# Minibinder against a bacterial dodecin domain: swaps along a strand and a helix

The target is a dodecin domain-containing protein from Bacteria, and its binding site asks for two things at once. One part is the strand I15, I16, I17, R18, E19, with open backbone positions, greasy isoleucines and a positive charge at R18. The other is a mixed surface where K41, T42 and R44 lie near the aromatic residues F74 and Y76. A binder has to pair with the strand, cover the greasy patches and answer the positive charges without bringing the wrong charge close.

Target sequence: MLDPTASRRSRVGVIIIREMVGTSPRSWSDAARQAVATASKTVRNIRTIEVVKSTARIEDGEIVEYQVELKIGFEYEG

The binder is an 80-residue minibinder. Its strand 4 runs along the target strand: the backbones of N46, T48, Y50 and R52 hydrogen-bond to the backbones of E19, I17, I15 and G13. D47 forms a salt bridge with target R18, which Y33 and D74 also reach. Helix 1 covers the second part, with A66 and D69 at target Y76, Q70 at I16 and F74, and E77 at T42.

Starting design: MKFKVKGVEVEILKIELREDKDAPYPYSFSMRYTITNKKGKSKTYNDTAYARDEDEEEAFSEAKEAIFDQVIKDAEEAAR

Predicted starting complex, target first:
Amino acid sequence: MLDPTASRRSRVGVIIIREMVGTSPRSWSDAARQAVATASKTVRNIRTIEVVKSTARIEDGEIVEYQVELKIGFEYEG
Amino acid sequence: MKFKVKGVEVEILKIELREDKDAPYPYSFSMRYTITNKKGKSKTYNDTAYARDEDEEEAFSEAKEAIFDQVIKDAEEAAR
Repeated sequence: MLDPTASRRSRVGVIIIREMVGTSPRSWSDAARQAVATASKTVRNIRTIEVVKSTARIEDGEIVEYQVELKIGFEYEG
Repeated sequence: MKFKVKGVEVEILKIELREDKDAPYPYSFSMRYTITNKKGKSKTYNDTAYARDEDEEEAFSEAKEAIFDQVIKDAEEAAR
């Protein structure tokens, strides 16, 4: 059979994808940056983000808020 | 389902197990849940854990454990 000295591999190889929304009055890139900064306060080991959707709120012909839907990927450490 | 962690309420809204044999990590565990802090403010989370284990039962077990551990961490943060 296999190596009997192999101990359990606790949390190796688990990635958690967290869906979040970021907003900014300045740009979609800043909205993403703000979301990552916020997430970093409570989760460690953020490795990736994926922008799923970019939208904006318009008032009087002006963009007043940029919005991004994100998937933030981080490694689970237990 | 509702329960408390460190005095904050956690409500699980949805759980989903998924298998996609064509993906690098074919087994995943997803959960949508809400944490309500002591001030009554709620935050909703949508998390999916992917475990690398090739054995289906082990992979789901590891992914489920990771998600529930993350729920506890988020609730502890909300309780501060």

All structures and binding effects given here are computed predictions; none has been measured. Each step is compared with the baseline, the best design so far.

## 1. A66->P

A66 sits on helix 1 of the binder, its small side chain against target Y76. The swap puts a rigid proline there.

Predicted binding of the target after A66->P deteriorates, so the baseline stays as it is. P66 actually touches more of the target, reaching V14 and I16 as well as Y76, but the backbone hydrogen bond from R52 to G13 disappears. A likely reason is that proline fits poorly inside a helix, which the extra contact does not repay.

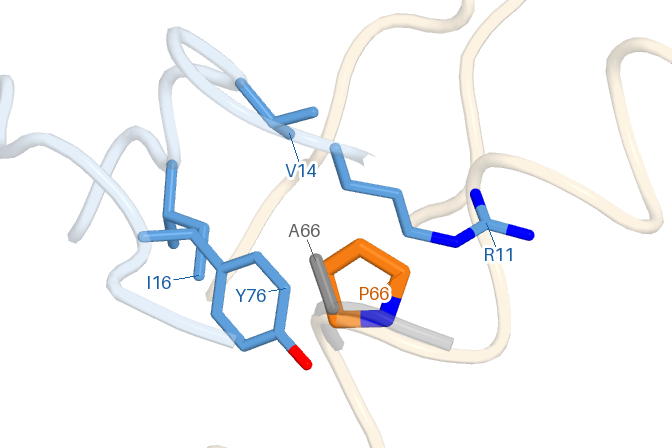
Close-up of A66->P, with the old side chain gray, the new one orange and target residues R11, V14, I16 and Y76 blue. Only one of the repeated predictions is pictured each time, with dashes for its possible hydrogen bonds; the text goes by what most predictions agree on, which may be fewer bonds.

## 2. D47->Y/T48->F

Both residues are on binder strand 4. D47 lies against target I16 and R18 and forms a salt bridge with R18; T48 contributes a backbone hydrogen bond to I17.

The binder is altered by D47->Y/T48->F, and its modelled grip on the target is much loosened. The baseline is kept. Y47 still hydrogen-bonds to R18 and adds contact with F74, while F48 keeps the backbone bond and now covers I17. The salt bridges from D47 and D74 to R18 are both gone, as is the hydrogen bond from Y33. Losing negative charge opposite R18 probably hurts, though the two swaps cannot be separated.

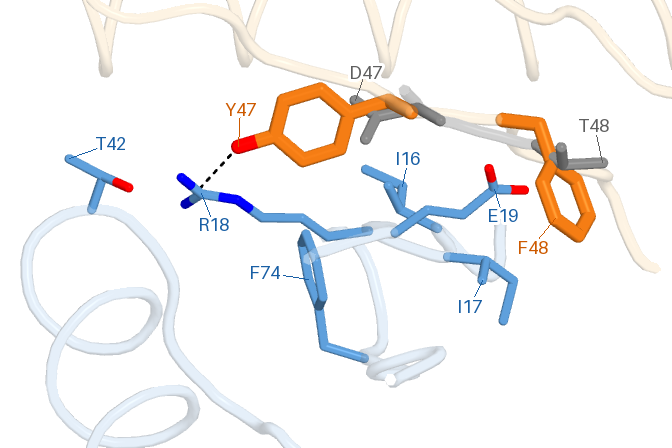
Close-up of D47->Y/T48->F, with target residues I16, I17, R18, E19, T42 and F74.

## 3. N46->Y/D47->Q

These neighbors sit on strand 4 as well. N46 pairs with target E19 through its backbone and rests against it; D47 holds R18 by its salt bridge.

Predicted binding, given N46->Y/D47->Q, drops, and the baseline does not change. Y46 keeps both contacts with E19. Q47 stays beside I16 and R18 and offers R18 a hydrogen bond, but it has no charge. As with tyrosine at this position, a neutral partner seems a weaker answer to arginine than aspartate is, although N46->Y may share the blame.

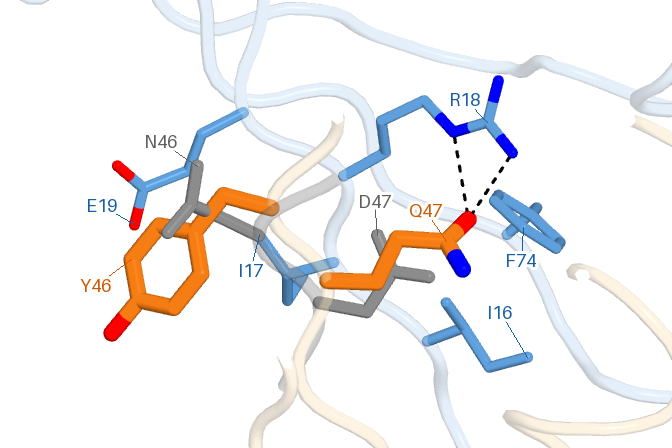
Close-up of N46->Y/D47->Q, with target residues I16, I17, R18, E19 and F74.

## 4. Y25->R/E77->Y

Y25 is in a binder loop and makes no lasting contact with the target. E77, on helix 1, lies against target T42, with the positive K41 nearby.

With Y25->R/E77->Y, the binder is expected to bind more tightly, and this design becomes the baseline. R25 hydrogen-bonds to the backbone of G13 and lies along I15. Y77 covers both K41 and T42. The new contacts at both positions offer a plausible reason, but this step alone does not show which swap matters more.

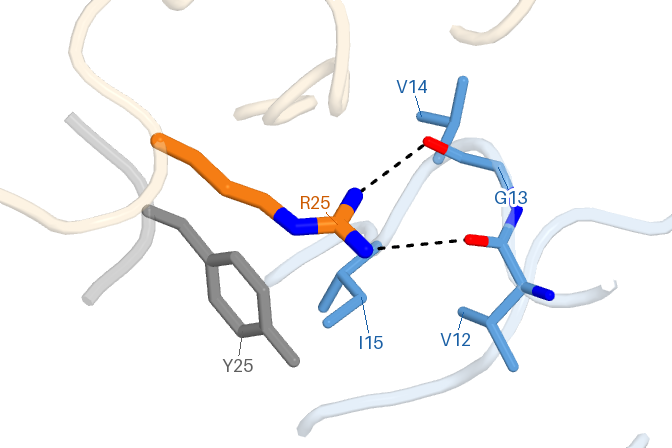
Close-up of Y25->R, with target residues V12, G13, V14 and I15.

## 5. Y33->H/E65->W

Y33, on strand 3 of the binder, hydrogen-bonds to target R18. E65, on helix 1, only grazes Y76.

Predicted binding of the target after Y33->H/E65->W remains comparable, so the baseline carries on without these swaps. H33 no longer holds R18, and W65 touches Y76 no more than glutamate does. D47 also loses its contact with I16, and R52 its contact with G13. The contacts alone would suggest a loss, so they do not explain the level result.

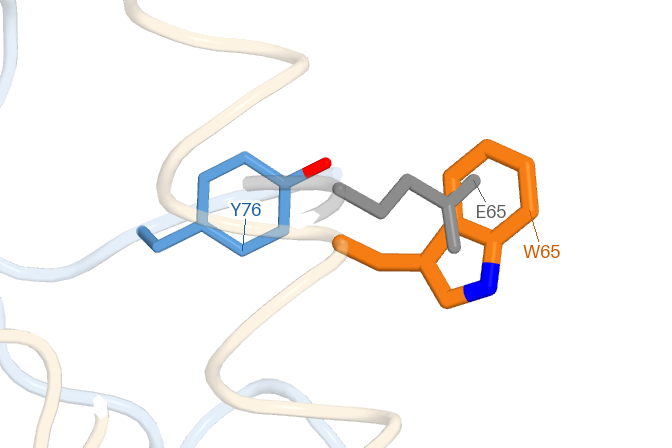
Close-up of E65->W, with target residue Y76.

## 6. Y45->F/Y50->P

Both tyrosines are on binder strand 4. Y45 rests against target R18; Y50 pairs with I15 through its backbone and covers I17 with its ring.

The binder is altered by Y45->F/Y50->P, and its predicted hold on the target is far weaker. The baseline stays. F45 keeps its place against R18, whereas P50 loses the backbone bond and the cover over I17, leaving only a light touch on I15. R25 also lets go of the G13 backbone. Proline lacks the backbone N–H of other residues and suits a strand poorly, which makes Y50->P the likelier culprit, though this step does not isolate it.

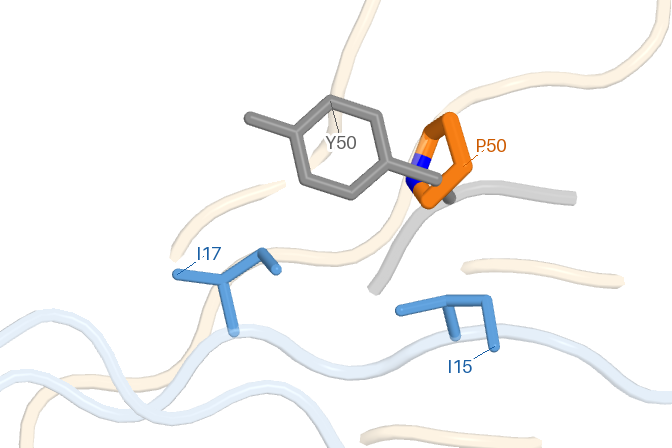
Close-up of Y50->P, with target residues I15 and I17.

## 7. K73->R

K73 is on helix 1, where its positive charge lies close to another one, target R44. The swap keeps the charge and changes the side chain that carries it.

Computed binding, given K73->R, rises, and R73 joins the baseline. The contacts do not say why: R73 is still close to R44 with the same sign of charge, and no other contact is seen to change. The gain does belong to this swap, since it is made alone.

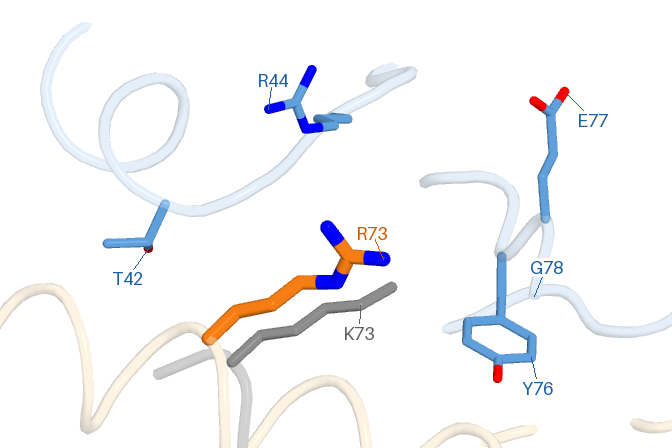
Close-up of K73->R, with target residues T42, R44, Y76, E77 and G78.

## 8. R25->S

R25 is the loop arginine from step 4, hydrogen-bonded to the target's G13 backbone and lying against I15. Serine is much shorter and carries no charge.

With R25->S, the binder is expected to bind less tightly, and the baseline keeps its arginine. S25 reaches nothing on the target. R52 and E62 also lose their contacts with G13 and V14, while A66 gains one with I16. The simplest reading is that serine is too short to replace what arginine does here. Because the swap is made alone, it supports R25 as a real contributor.

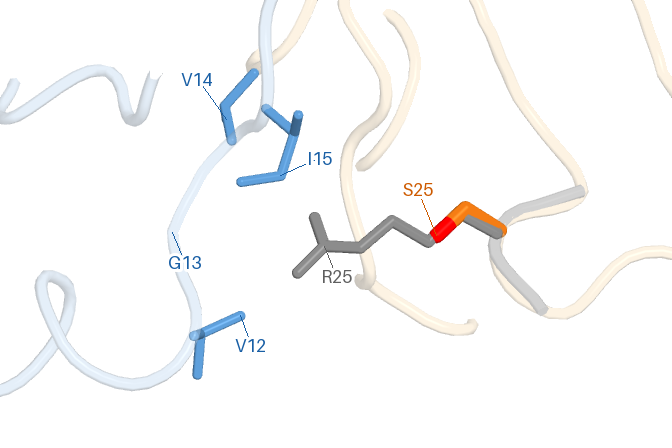
Close-up of R25->S, with target residues V12, G13, V14 and I15.

## 9. Y33->E/A66->I

Y33 hydrogen-bonds to target R18 from strand 3. A66, on helix 1, fits its small side chain against V14 and Y76.

Predicted binding of the target after Y33->E/A66->I deteriorates sharply, and neither swap is kept. E33 has only a faint contact with R18 despite its opposite charge. I66 touches more than alanine did, now R11, V14, I16 and Y76. Elsewhere, R25 loses its bond to the G13 backbone and D47 its contacts with I16 and R18. The bulk of isoleucine may disturb the fit around the helix, but the pair leaves that unproven.

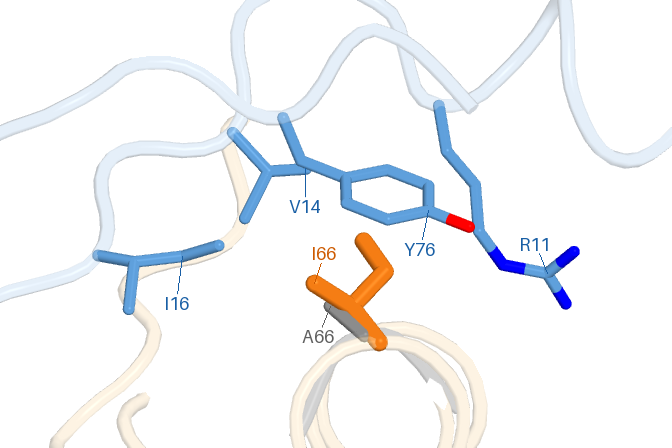
Close-up of A66->I, with the old binder laid onto the new pose and target residues R11, V14, I16 and Y76.

## 10. V8->A/E65->K

V8 is on binder strand 2, away from the target. E65 is on helix 1 at the edge of the site, just reaching Y76.

The binder is altered by V8->A/E65->K, and its modelled grip on the target is tightened. Both swaps enter the baseline. K65 hydrogen-bonds to Y76, A66 reaches I16 and D74 reaches T42; A8 still touches nothing. In exchange, D47 leaves I16 and R52 loses its backbone bond and its contact with G13. The new bond to Y76 may help, but the gain cannot be assigned to either swap.

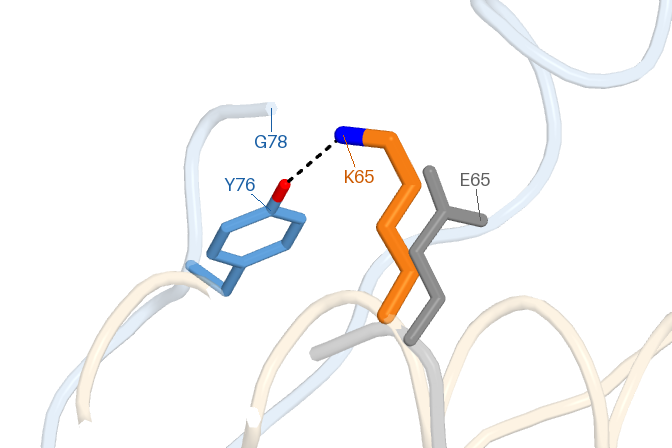
Close-up of E65->K, with target residues Y76 and G78.

## 11. E58->V

E58 is on helix 1 but makes no lasting contact with the target. The swap trades a negative side chain for a greasy one.

Predicted binding, given E58->V, stays level, and the baseline keeps E58. V58 makes no lasting contact either, and nothing else at the interface is seen to change. A position this remote from the contacts probably has little to say about binding.

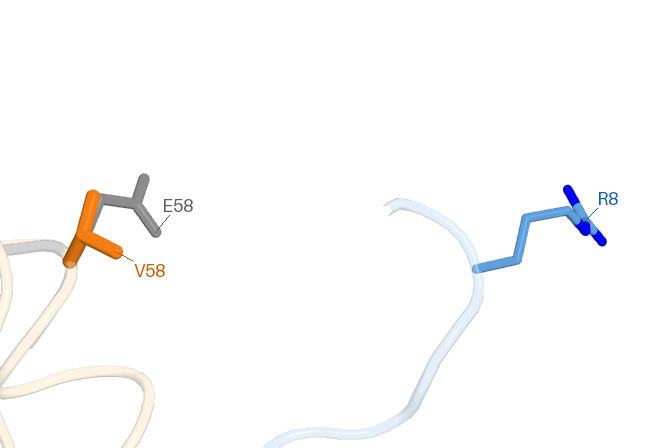
Close-up of E58->V, with target residue R8.

## 12. Y50->F/R52->E

Y50 pairs with target I15 by its backbone and covers I17 with its ring. R52, in the loop after strand 4, now has only a slight contact with G13.

With Y50->F/R52->E, the binder is expected to bind just as tightly, and the baseline is unchanged. F50 keeps both of tyrosine's contacts, so the ring seems to matter more here than its hydroxyl. E52 regains a backbone hydrogen bond to G13 and rests against it, yet no predicted gain follows.

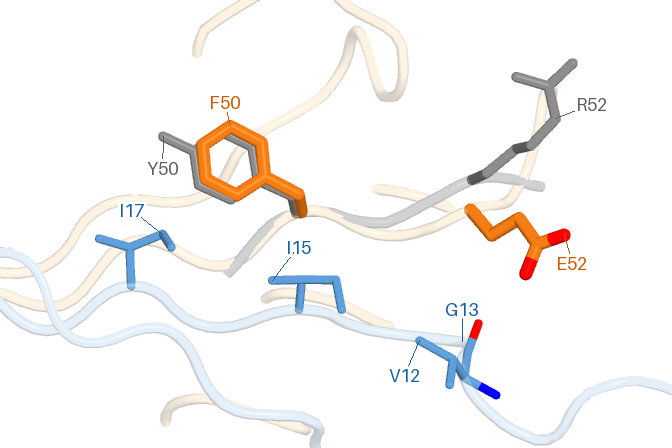
Close-up of Y50->F/R52->E, with target residues V12, G13, I15 and I17.

## 13. R25->Q/E54->V

R25 holds the G13 backbone and lies against I15. E54, in a binder loop, touches nothing on the target.

Predicted binding of the target after R25->Q/E54->V deteriorates, and the baseline stays. Q25 makes no lasting contact, while V54 finds a greasy neighbor in V12. R52 recovers its backbone bond to G13, but Y50 loses I17, K65 loses its bond to Y76 and D74 loses T42. Glutamine is polar but shorter than arginine and uncharged, and it probably cannot stand in for it, in line with serine in step 8.

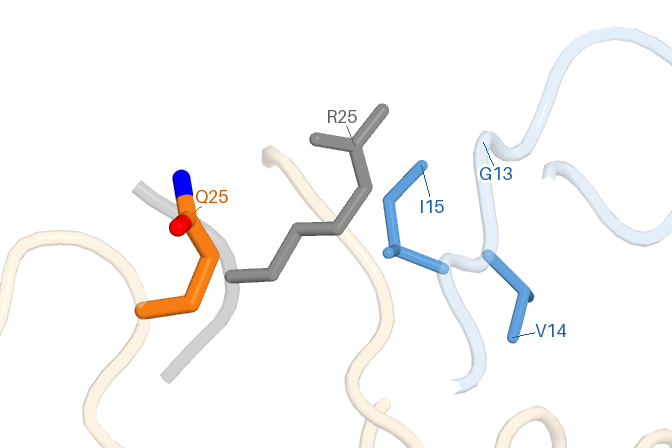
Close-up of R25->Q, with target residues G13, V14 and I15.

## 14. E62->P/R73->I

Both are on helix 1. E62 lightly brushes target V14. In the current baseline, R73 hydrogen-bonds to the backbone of T42 and lies against R44, with the two positive charges close together.

The binder is altered by E62->P/R73->I, and its computed grip on the target is kept as it was. The baseline is retained. I73 rests against T42 without the hydrogen bond, P62 brushes V14 as before, and R52 gains a bond to the V12 backbone. Removing the like charge beside R44 may offset the lost bond, but the pair does not settle this.

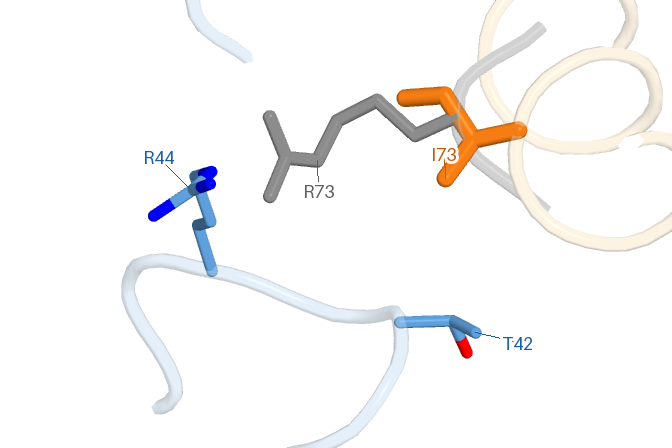
Close-up of R73->I, with target residues T42 and R44.

## 15. K65->M

K65 hydrogen-bonds to target Y76. Methionine is similarly long but has neither the charge nor the bond.

Predicted binding, given K65->M, stays level, and the baseline keeps lysine. M65 only skims Y76, while R52 gains contact with V12. Since this swap is made alone, the bond from K65 to Y76 looks dispensable.

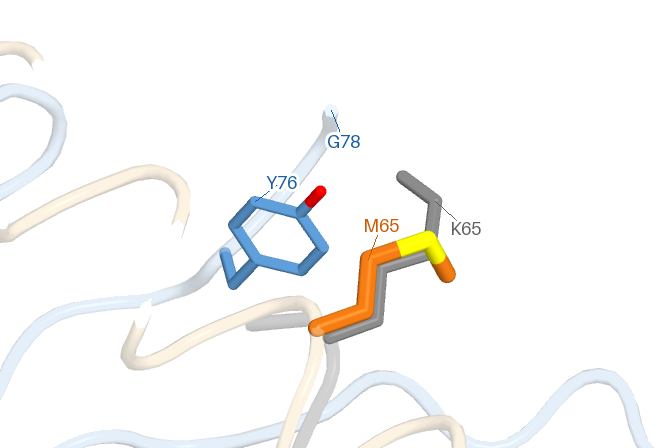
Close-up of K65->M, with target residues Y76 and G78.

## 16. K21->P/K41->R

K21 is in a binder loop and the binder's own K41 is on strand 4. Neither touches the target.

With K21->P/K41->R, the binder is expected to bind just as tightly, and the baseline stands. P21 and R41 remain clear of the target; the only change seen is R73 coming against T42. Such a result suits two positions outside the interface.

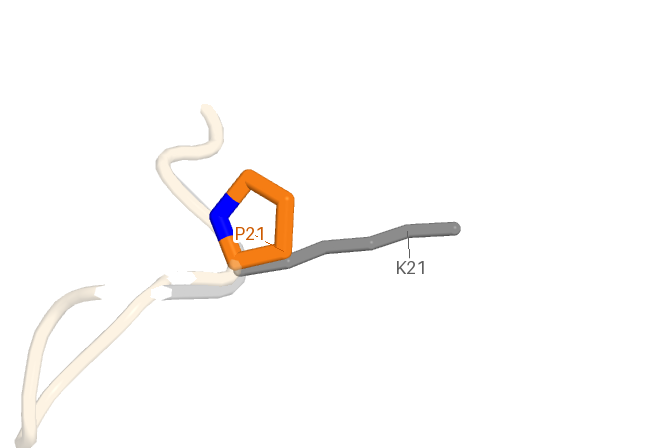
Close-up of K21->P, where no target residue is close enough to be drawn.

## 17. Y45->F/R52->Q

Y45 rests against target R18 from strand 4, and R52 lightly touches G13.

Predicted binding of the target after Y45->F/R52->Q remains comparable, and the baseline is kept. F45 still lies against R18 and Q52 still touches G13 lightly. The aromatic ring of residue 45 seems to be enough, which also adds to the suspicion against Y50->P in step 6.

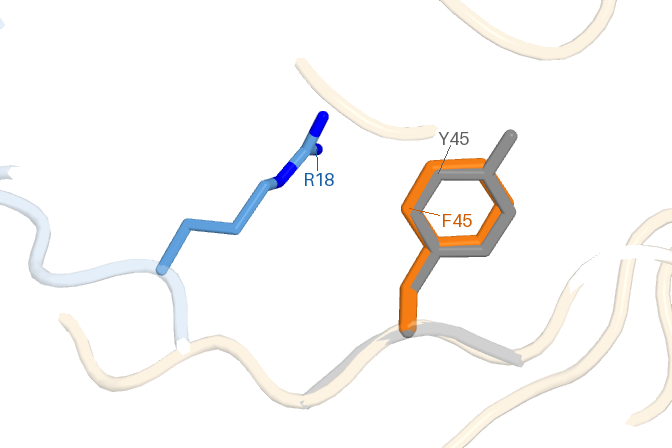
Close-up of Y45->F, with target residue R18.

## The best design

The overall best is the baseline from step 10, which carries Y25->R, E77->Y, K73->R, V8->A and E65->K. It is predicted to bind far better than the starting design.

Final design: MKFKVKGAEVEILKIELREDKDAPRPYSFSMRYTITNKKGKSKTYNDTAYARDEDEEEAFSEAKKAIFDQVIRDAEYAAR

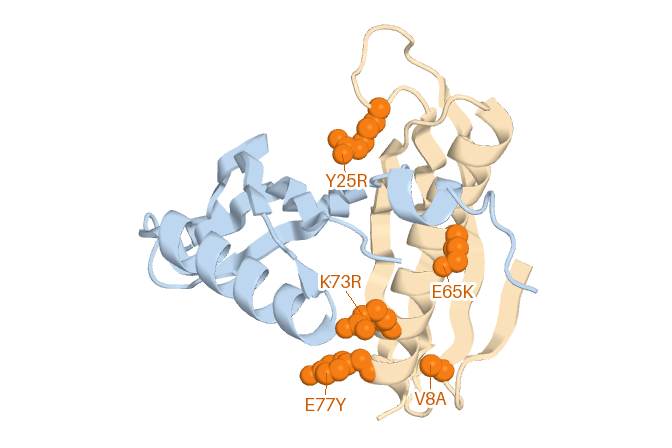
The whole final complex, with the target pale blue, the binder pale orange and the side chains that differ from the start as orange spheres.

## What this target wants from a binder

The predictions favor a strand that pairs with the target from I15 to E19. Position 50 carries much of this: an aromatic side chain covers I17, with phenylalanine apparently as good as tyrosine, while proline is best avoided. Position 45 also accepts either ring against R18.

Position 47 should probably stay aspartate, facing R18. Both neutral replacements come with a predicted loss, though each arrives with a second swap. Position 33 is less clear: histidine is tolerated in one pair, and glutamate belongs to a pair that does badly.

Position 25 favors arginine, which reaches the G13 backbone and I15. Serine alone is predicted to weaken binding, and glutamine does no better in its pair. Position 52 is more forgiving, as glutamate and glutamine both hold level in pairs.

On the helix, position 66 wants to stay small: proline alone is predicted to hurt, and isoleucine appears in a pair that fares much worse. More contact there does not mean better binding. At position 73, arginine is predicted to beat lysine, yet isoleucine holds level in a pair, so the positive charge may not be essential. Tyrosine at 77 covers K41 and T42, but its share of the gain is untested. Position 65 tolerates lysine or methionine, and the value of its bond to Y76 is doubtful.

Positions away from the target, such as 58, leave little to gain at the interface. The safest course is to protect the strand pairing, the negative charge facing R18 and the reach of R25, and to keep bulk and proline away from position 66.